Engineer: The target is a ParE-like toxin domain protein from a type II toxin-antitoxin system of Betaproteobacteria.

Target sequence: MRRNYKKPFAQFVKKAHKPLQLAIEDEVEELCAAPELGEAKIGDLGGIRVHKFRFNRQQYLIAYRVLPQEFNAKGGALEVLWIDFYKVSSHENFYDELKKYLKAERNGHDDG

Starting minibinder: MSRAERIVREKLKEFLKKEGYEAESPEEAYIYMLNYFFGFTEEEKEALARVLLEYFRELEAAQ

Here is the predicted structure of the unmutated complex.
């Protein structure tokens, strides 16, 4: 499974201390192997799945989405799936910030 | 109609009845359904893509 890291995810990981970076990398590998582990969201977060993990007694959330490499009904082949990692952070403001980013992305803006 | 197509058409009908569904394209709807139902077989994913393209073309033609 191929993977892509959106700006909010990448920026958080870049600023995180090494032990947290390693913990996030472990969770990313687990999600790539078993993307069904997260919970599907609805409404404003439709199409997103959220995975929870604990590190150092703190709960963290990872927002991700499984995507086809290509959307093409003519060939019918969806050979490679992608996983987009949108955001990782502790629970506070996670959903509000995620919703803001997704709205901006839908409108074609990356600075959401 | 194949079994895969029947399954995806039934799930599409259920999904369209849900409050908050606002996909504006077949690709967006596909992504929503892929992540909401999760666990489609490869044959079902192929059928879903075709069914969604058909559905949106019908919506466009109905105006």
């Amino acid at each position: 499974m191929r993977r892509n890291y959106k700006k909010p995810f990448a920026q958080f990981v870049k600023k995180a201390h090494k032990p947290l970076q390693l913990a996030i990398e472990d969770e990313v590998e687990e999600l790539c192997a078993a993307p069904e582990l997260g919970e599907a969201k609805i409404g404003d977060l439709g199409g997103i799945r959220v995975h929870k993990f604990r590190f150092n007694r703190q709960q963290y959330l990872i927002a991700y989405r499984v995507l086809p490499q290509e959307f093409n009904a003519k060939g019918g082949a969806l050979e490679v799936l992608w996983i987009d990692f949108y955001k990782v952070s502790s629970h506070e403001n996670f959903y509000d910030e995620l919703k803001k980013y997704l709205k901006a992305e839908r409108n074609g803006h990356d600075d959401g | 109609m194949s079994r895969a197509e029947r399954i995806v058409r039934e799930k599409l009908k259920e999904f369209l009845k849900k409050e908050g569904y606002e996909a504006e394209s077949p690709e967006e709807a596909y992504i929503y359904m892929l992540n909401y139902f999760f666990g489609f077989t490869e044959e079902e994913k192929e059928a879903l893509a075709r069914v969604l393209l058909e559905y949106f073309r019908e919506l466009e033609a109905a105006q």

Analyst: All structures and binding outcomes here are computed, and none is backed by experiment.

Engineer: Does E24R+E46M show enhanced affinity over the starting design?

Analyst: Yes, predicted affinity is enhanced, and this candidate becomes the reference. Binder loop residue E24 forms a salt bridge with target R106. Arginine instead lies against R106, despite their like charges, and hydrogen-bonds to target N107. In the binder's third helix, E46 rests on target G76, while methionine only grazes G75. The new loop contacts may outweigh the lost bridge, but neither mutation is tested alone.

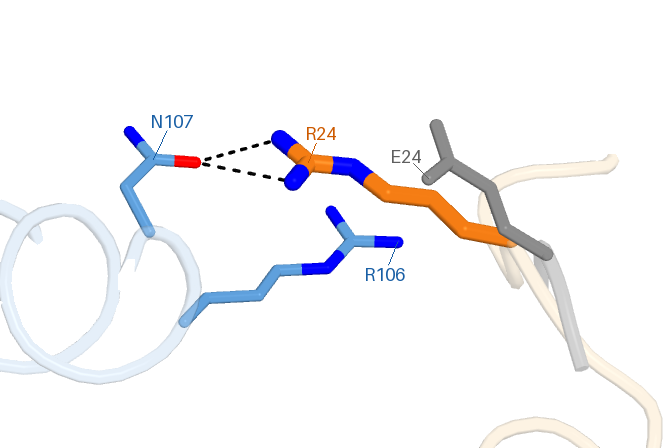
E24R beside target R106 and N107, with the old side chain gray, the new one orange and target residues blue. Dashes in these pictures mark polar contacts in a single prediction; only those that persist from model to model count as bonds in the text.

Engineer: Does Y36D reduce the binder's affinity?

Analyst: Yes, predicted affinity drops sharply, and no reliable complex emerges. Y36, in the binder's second helix, lies against target I42. Aspartate probably fails because it replaces a broad ring with a short, charged group beside a hydrophobic side chain.

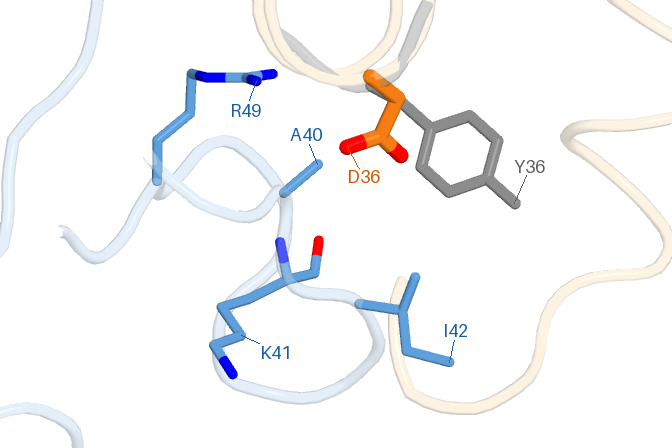
Y36D overlaid on the reference pose, near target A40, K41, I42 and R49.

Engineer: Is R24K+E28L an upgrade or a downgrade?

Analyst: A large predicted downgrade, with no dependable binding position. Binder E28, in the second helix, makes a salt bridge to target R106 that leucine cannot form. Lysine keeps the charge at binder position 24 but lacks arginine's flat, hydrogen-bonding tip. Either change could be responsible.

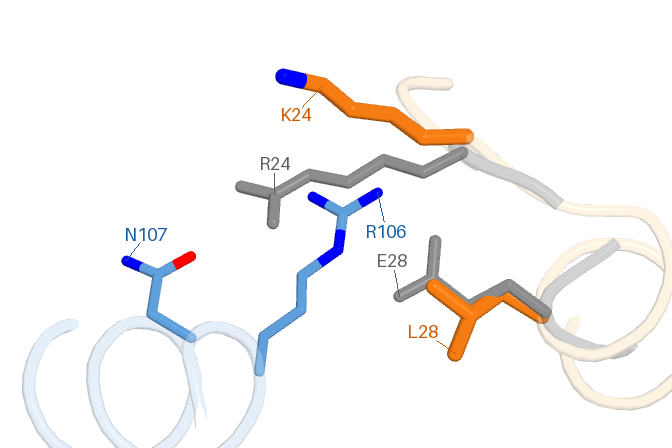
R24K+E28L overlaid on the reference pose, near target R106 and N107.

Engineer: Would E19R+A49V+L53E be preferred over the reference?

Analyst: No, the reference is predicted to bind far better, and the candidate's placement is uncertain. E19, in the binder's first helix, brushes target I42 and G43. In its third helix, A49 touches target F71, and L53 covers F71 and A73. Putting glutamate against that nonpolar surface may be costly, though the three effects cannot be separated.

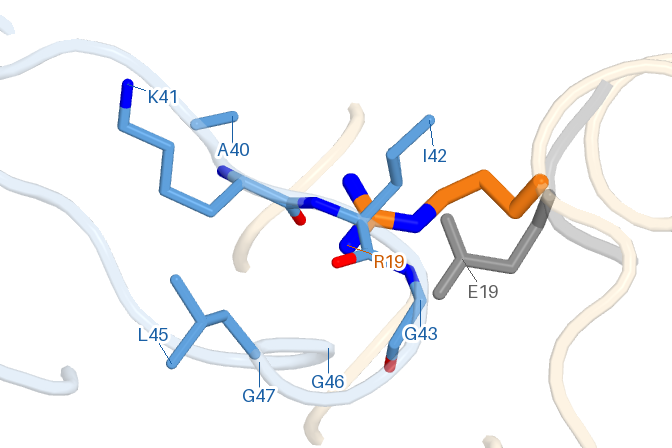
E19R overlaid on the reference pose, near target I42, G43 and neighboring residues.

Engineer: If the binder carried E19A+I31V, would binding get stronger?

Analyst: Yes, it is expected to strengthen, and this becomes the reference. With alanine at 19, light contact gives way to a backbone-to-backbone hydrogen bond with target G43. Valine in the second helix keeps isoleucine's contacts with target R65 and L67. Binder Y21 also gains packing and a hydrogen bond with target R106. The smaller side chains may together let the binder settle closer.

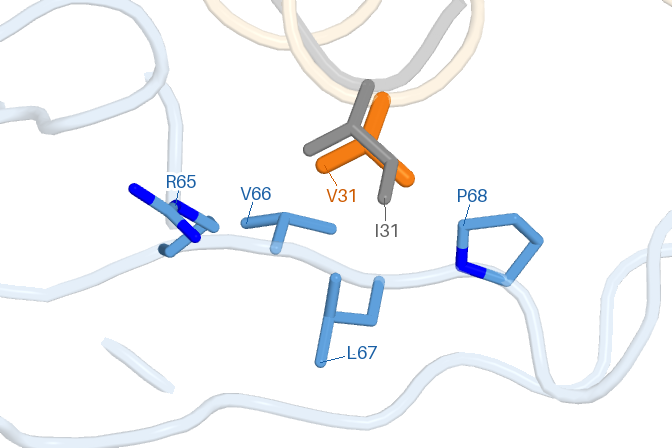
I31V beside target R65, V66, L67 and P68.

Engineer: Should E42I+K45Q be considered a gain-of-binding variant?

Analyst: No, it shows a large predicted loss and cannot be placed reliably. Binder E42 and K45, in the third helix, only skim target E79. Removing a positive charge near that glutamate might matter, but such slight contacts do not explain the size of the loss.

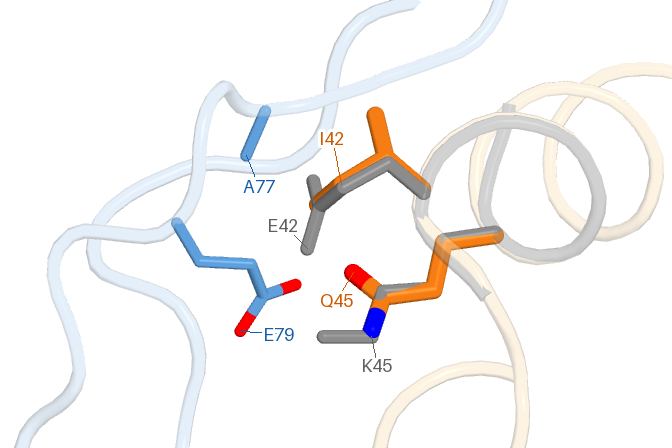
E42I+K45Q overlaid on the reference pose, near target A77 and E79.

Engineer: Does E28D+L53R show enhanced affinity over the reference?

Analyst: No, predicted affinity is greatly diminished, with no settled binding mode. Aspartate keeps the charge of binder E28 but may be too short to reach target R106. Arginine replaces the leucine lying on target F71 and A73 with a long, charged chain. Both are plausible causes.

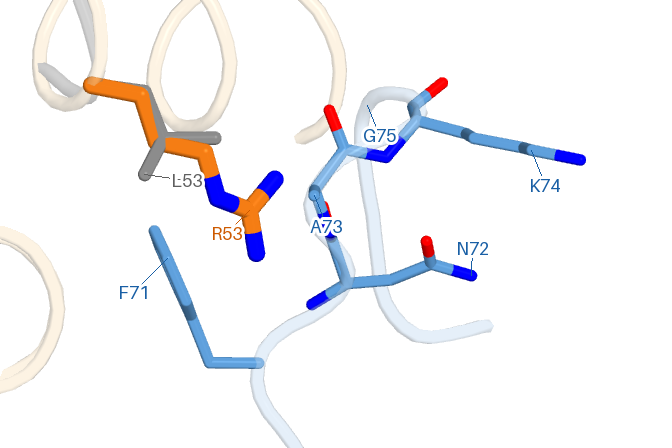
L53R overlaid on the reference pose, near target F71, N72, A73, K74 and G75.

Engineer: Does R24H+E28D reduce affinity?

Analyst: Yes, it seems to fall steeply, and the modelled arrangement is unreliable. Histidine lacks the reach of binder R24 toward target N107, while aspartate again shortens the acidic partner of target R106. Recurrence makes E28D a suspect, without isolating it.

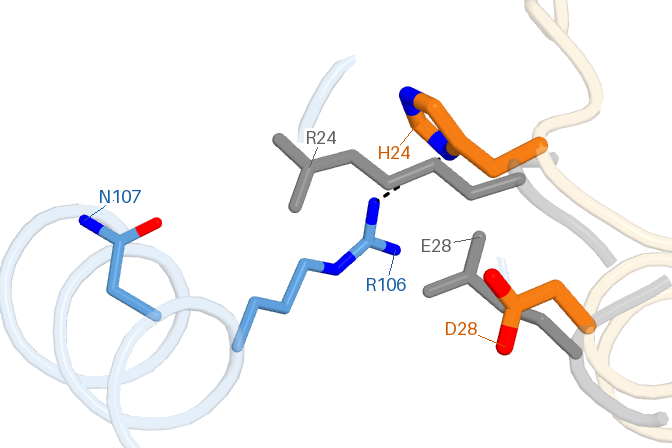
R24H+E28D near target R106 and N107.

Engineer: Is F38L+L53Q an upgrade or a downgrade?

Analyst: Neither; the prediction is a sideways move, so the reference stays. At binder loop position 38, leucine retains phenylalanine's contacts with target P35, E36 and R49, suggesting that a ring is unnecessary. Glutamine at 53 loses target A73 and only brushes F71. In this pairing, a neutral polar residue is tolerated there.

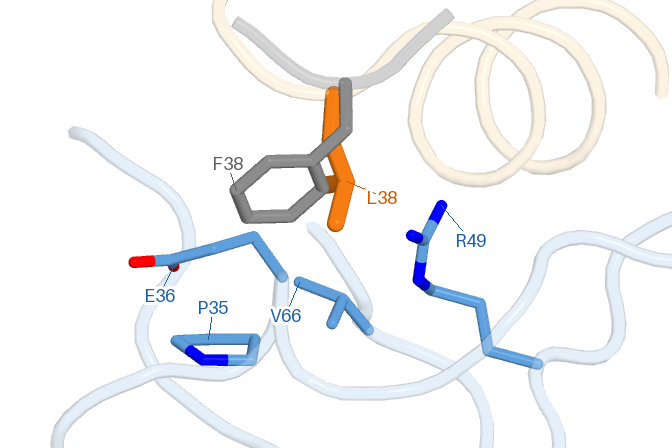
F38L beside target P35, E36, R49 and V66.

Engineer: Would R24E+F38D+K45Y be preferred over the reference?

Analyst: No, the reference is predicted to bind much better, and no trustworthy complex forms. R24E restores the starting residue, giving up arginine's hydrogen bond to target N107. F38D replaces hydrophobic packing with a negative charge near target E36, which could repel it. K45Y removes the positive charge near target E79. Their individual shares are unknown.

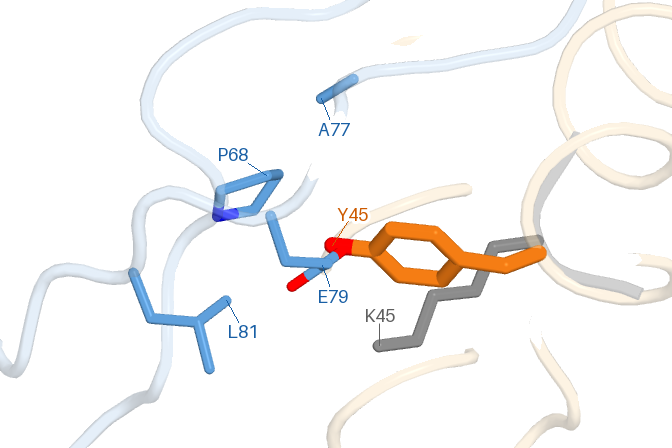
K45Y overlaid on the reference pose, near target P68, A77, E79 and L81.

Engineer: With E28Y+Y30V, would binding get stronger?

Analyst: No, it is expected to weaken greatly, leaving the binder's position unresolved. Tyrosine at 28 cannot form the salt bridge to target R106. Binder Y30, also in the second helix, lies against target P68 and F71, and valine is probably too small to cover both.

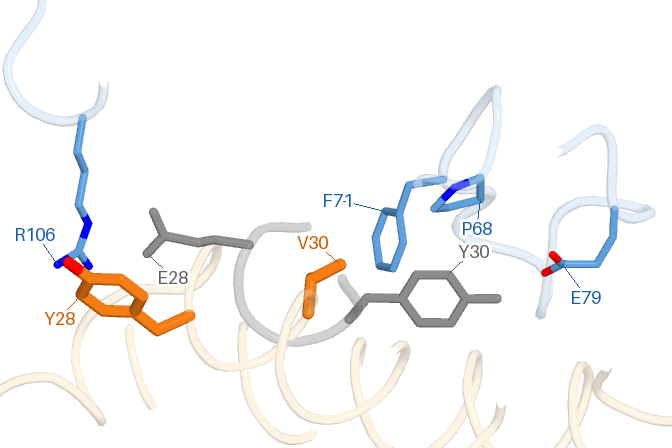
E28Y+Y30V overlaid on the reference pose, near target P68, F71, E79 and R106.

Engineer: Should A49R be considered a gain-of-binding variant?

Analyst: Yes, it gains predicted binding and becomes the reference. Alanine touches only target F71. Arginine keeps that contact, lies along target N72 and hydrogen-bonds to its backbone, and forms a salt bridge with target E79. Binder Y30 also gains packing and a hydrogen bond with E79. This mutation stands alone, so it earns the credit, probably because a long chain can pass the aromatic ring and deliver a positive charge to the glutamate.

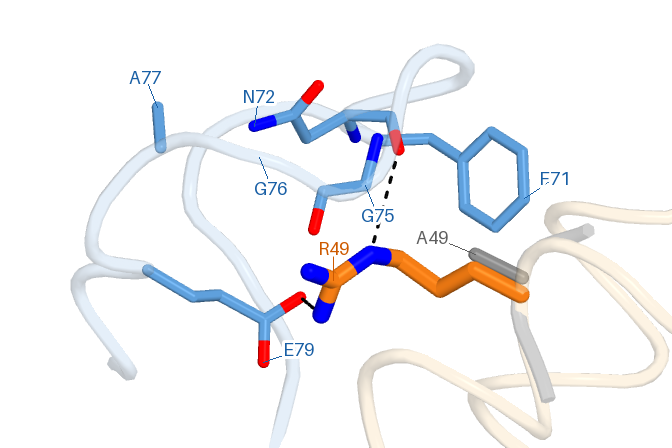
A49R beside target F71, N72, E79 and neighboring residues.

Engineer: Does Y32W+F38M+L53V show enhanced affinity over the reference?

Analyst: Yes, it is enhanced in the prediction, and all three mutations carry forward. In the second helix, tryptophan keeps tyrosine's packing against target G46 and G47 and adds a hydrogen bond to the G46 backbone. Glycines leave the backbone exposed, which suits a flat ring with a donor. Methionine preserves contact with target P35, E36 and R49, and valine with F71 and A73. Binder R49 loses its packing against target N72. The new hydrogen bond may explain the gain, but it is not isolated.

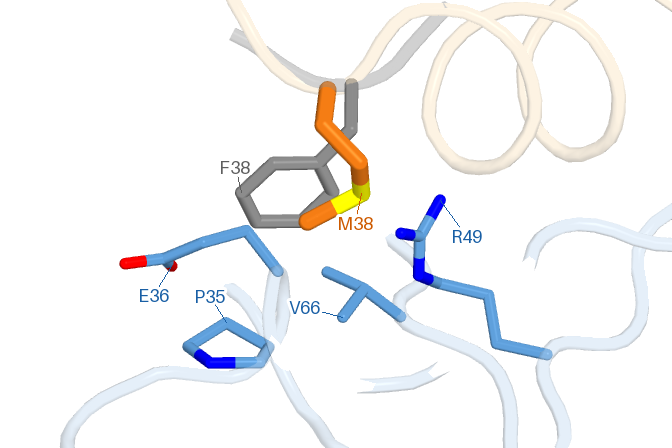
F38M beside target P35, E36, R49 and V66.

Engineer: Does G20V+Y30K reduce affinity?

Analyst: Yes, computed affinity falls heavily, and the binding mode becomes uncertain. Lysine could in principle pair with target E79, but it lacks the ring that binder Y30 sets against P68 and F71. Binder G20 has no consistent target contact, though valine might strain its loop.

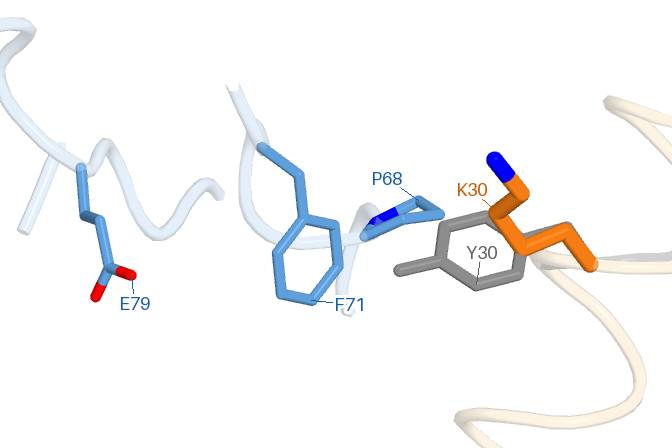
Y30K near target P68, F71 and E79.

Engineer: Is E22A+Y30D an upgrade or a downgrade?

Analyst: A large downgrade in the model, without a credible placement. Binder loop residue E22 hydrogen-bonds to target R106 through its backbone, which alanine could still do. Y30D is the likelier cause, since it removes the ring and brings a negative charge toward target E79.

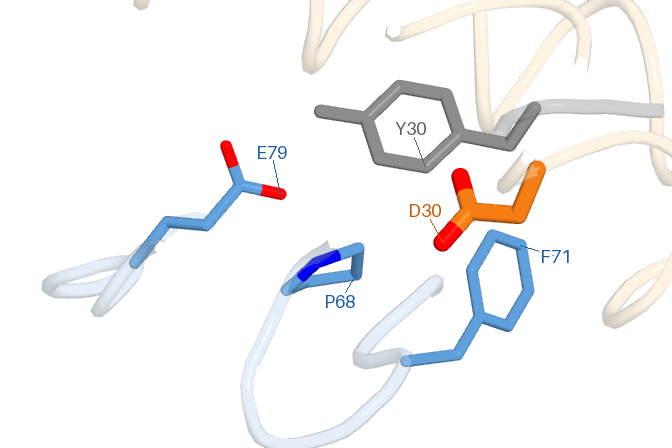
Y30D overlaid on the reference pose, near target P68, F71 and E79.

Engineer: Would A19P+K45I be preferred over the reference?

Analyst: No, predicted binding strongly favors the reference, and the candidate has no clear position. Proline lacks an amide hydrogen and can distort the first helix, threatening the backbone bond from binder A19 to target G43. Isoleucine removes the charge of binder K45, which lightly touches target E79 and L81. Either could contribute.

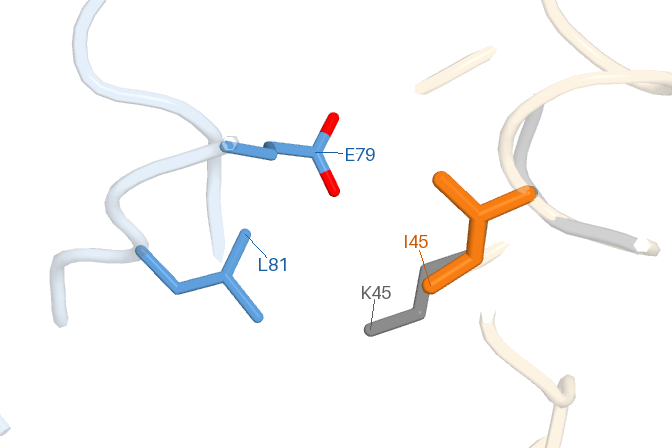
K45I overlaid on the reference pose, near target E79 and L81.

Engineer: If the binder carried L59K, would binding get stronger?

Analyst: No, it is expected to stay about the same, so the mutation is not kept. Neither residue makes lasting target contact from this spot in the third helix. Elsewhere, binder M46 gains packing against target G75, and binder R49 against N72, with no clear benefit.

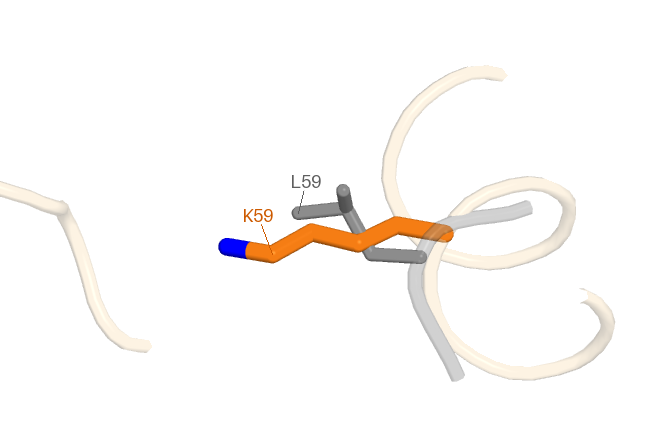
L59K, with no target residue close enough to be drawn.

Engineer: Should P26F+E28W be considered a gain-of-binding variant?

Analyst: No, predicted binding drops greatly, and the complex is poorly defined. Binder P26, early in the second helix, sits against target F71, where phenylalanine may be too bulky. Tryptophan at 28 removes the charged partner of target R106. The two effects remain entangled.

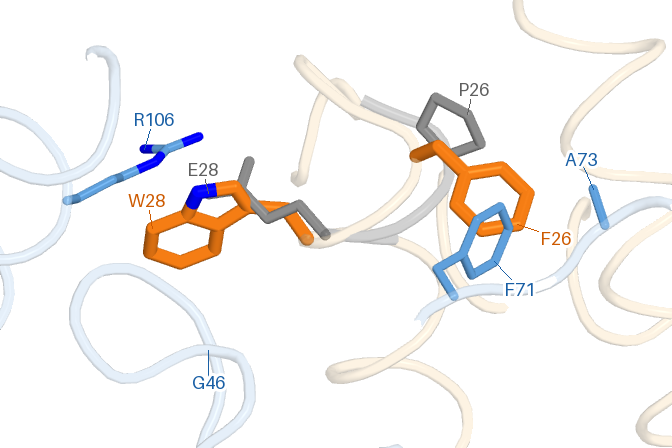
E28W+P26F overlaid on the reference pose, near target G46, F71, A73 and R106.

Engineer: Which design comes out best overall?

Analyst: The one carrying E19A+E24R+I31V+Y32W+F38M+E46M+A49R+L53V. It is predicted to bind far better than the start, with a confidently modelled interface.

Its sequence is: MSRAERIVREKLKEFLKKAGYEARSPEEAYVWMLNYFMGFTEEEKMALRRVLVEYFRELEAAQ

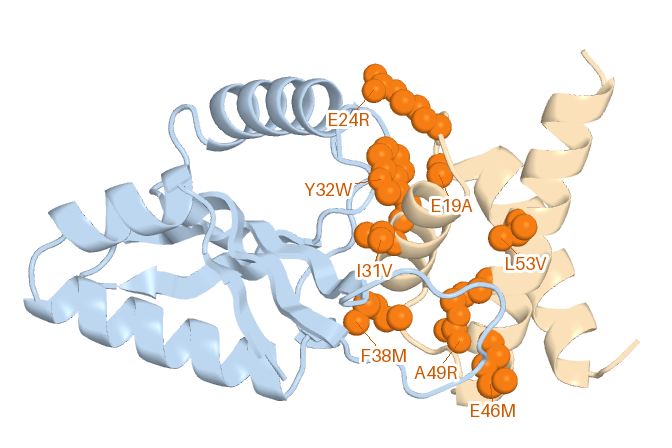
The whole final complex, with the target pale blue, the binder pale orange and side chains that differ from the start as orange spheres.

Engineer: What does this target want from a binder?

Analyst: The predictions favor a largely nonpolar core along the binder's second helix. Y30 covers target P68 and F71, V31 meets R65 and L67, W32 lies over G46 and G47, and Y36 meets I42. Binder N35, never varied, hydrogen-bonds with target R49 and V66. Binder P26, E27 and V53 add packing around target F71, and position 38 accepts phenylalanine, leucine or methionine.

Around that core, they favor polar side chains with reach. Binder R49 engages target E79 and the N72 backbone, and binder E28 pairs with target R106. Binder R24 hydrogen-bonds to target N107 and, in the final model, forms a salt bridge with D110. Alanine at binder position 19 allows a backbone bond to target G43.

The clearest thing to avoid is aspartate at binder position 36. Every candidate replacing E28, Y30 or K45, or moving away from R24, also fares far worse in the predictions. So do those with proline at 19, aspartate at 38 or a charge at 53. All of these involve several mutations at once, so they are grounds for caution about each position rather than proof.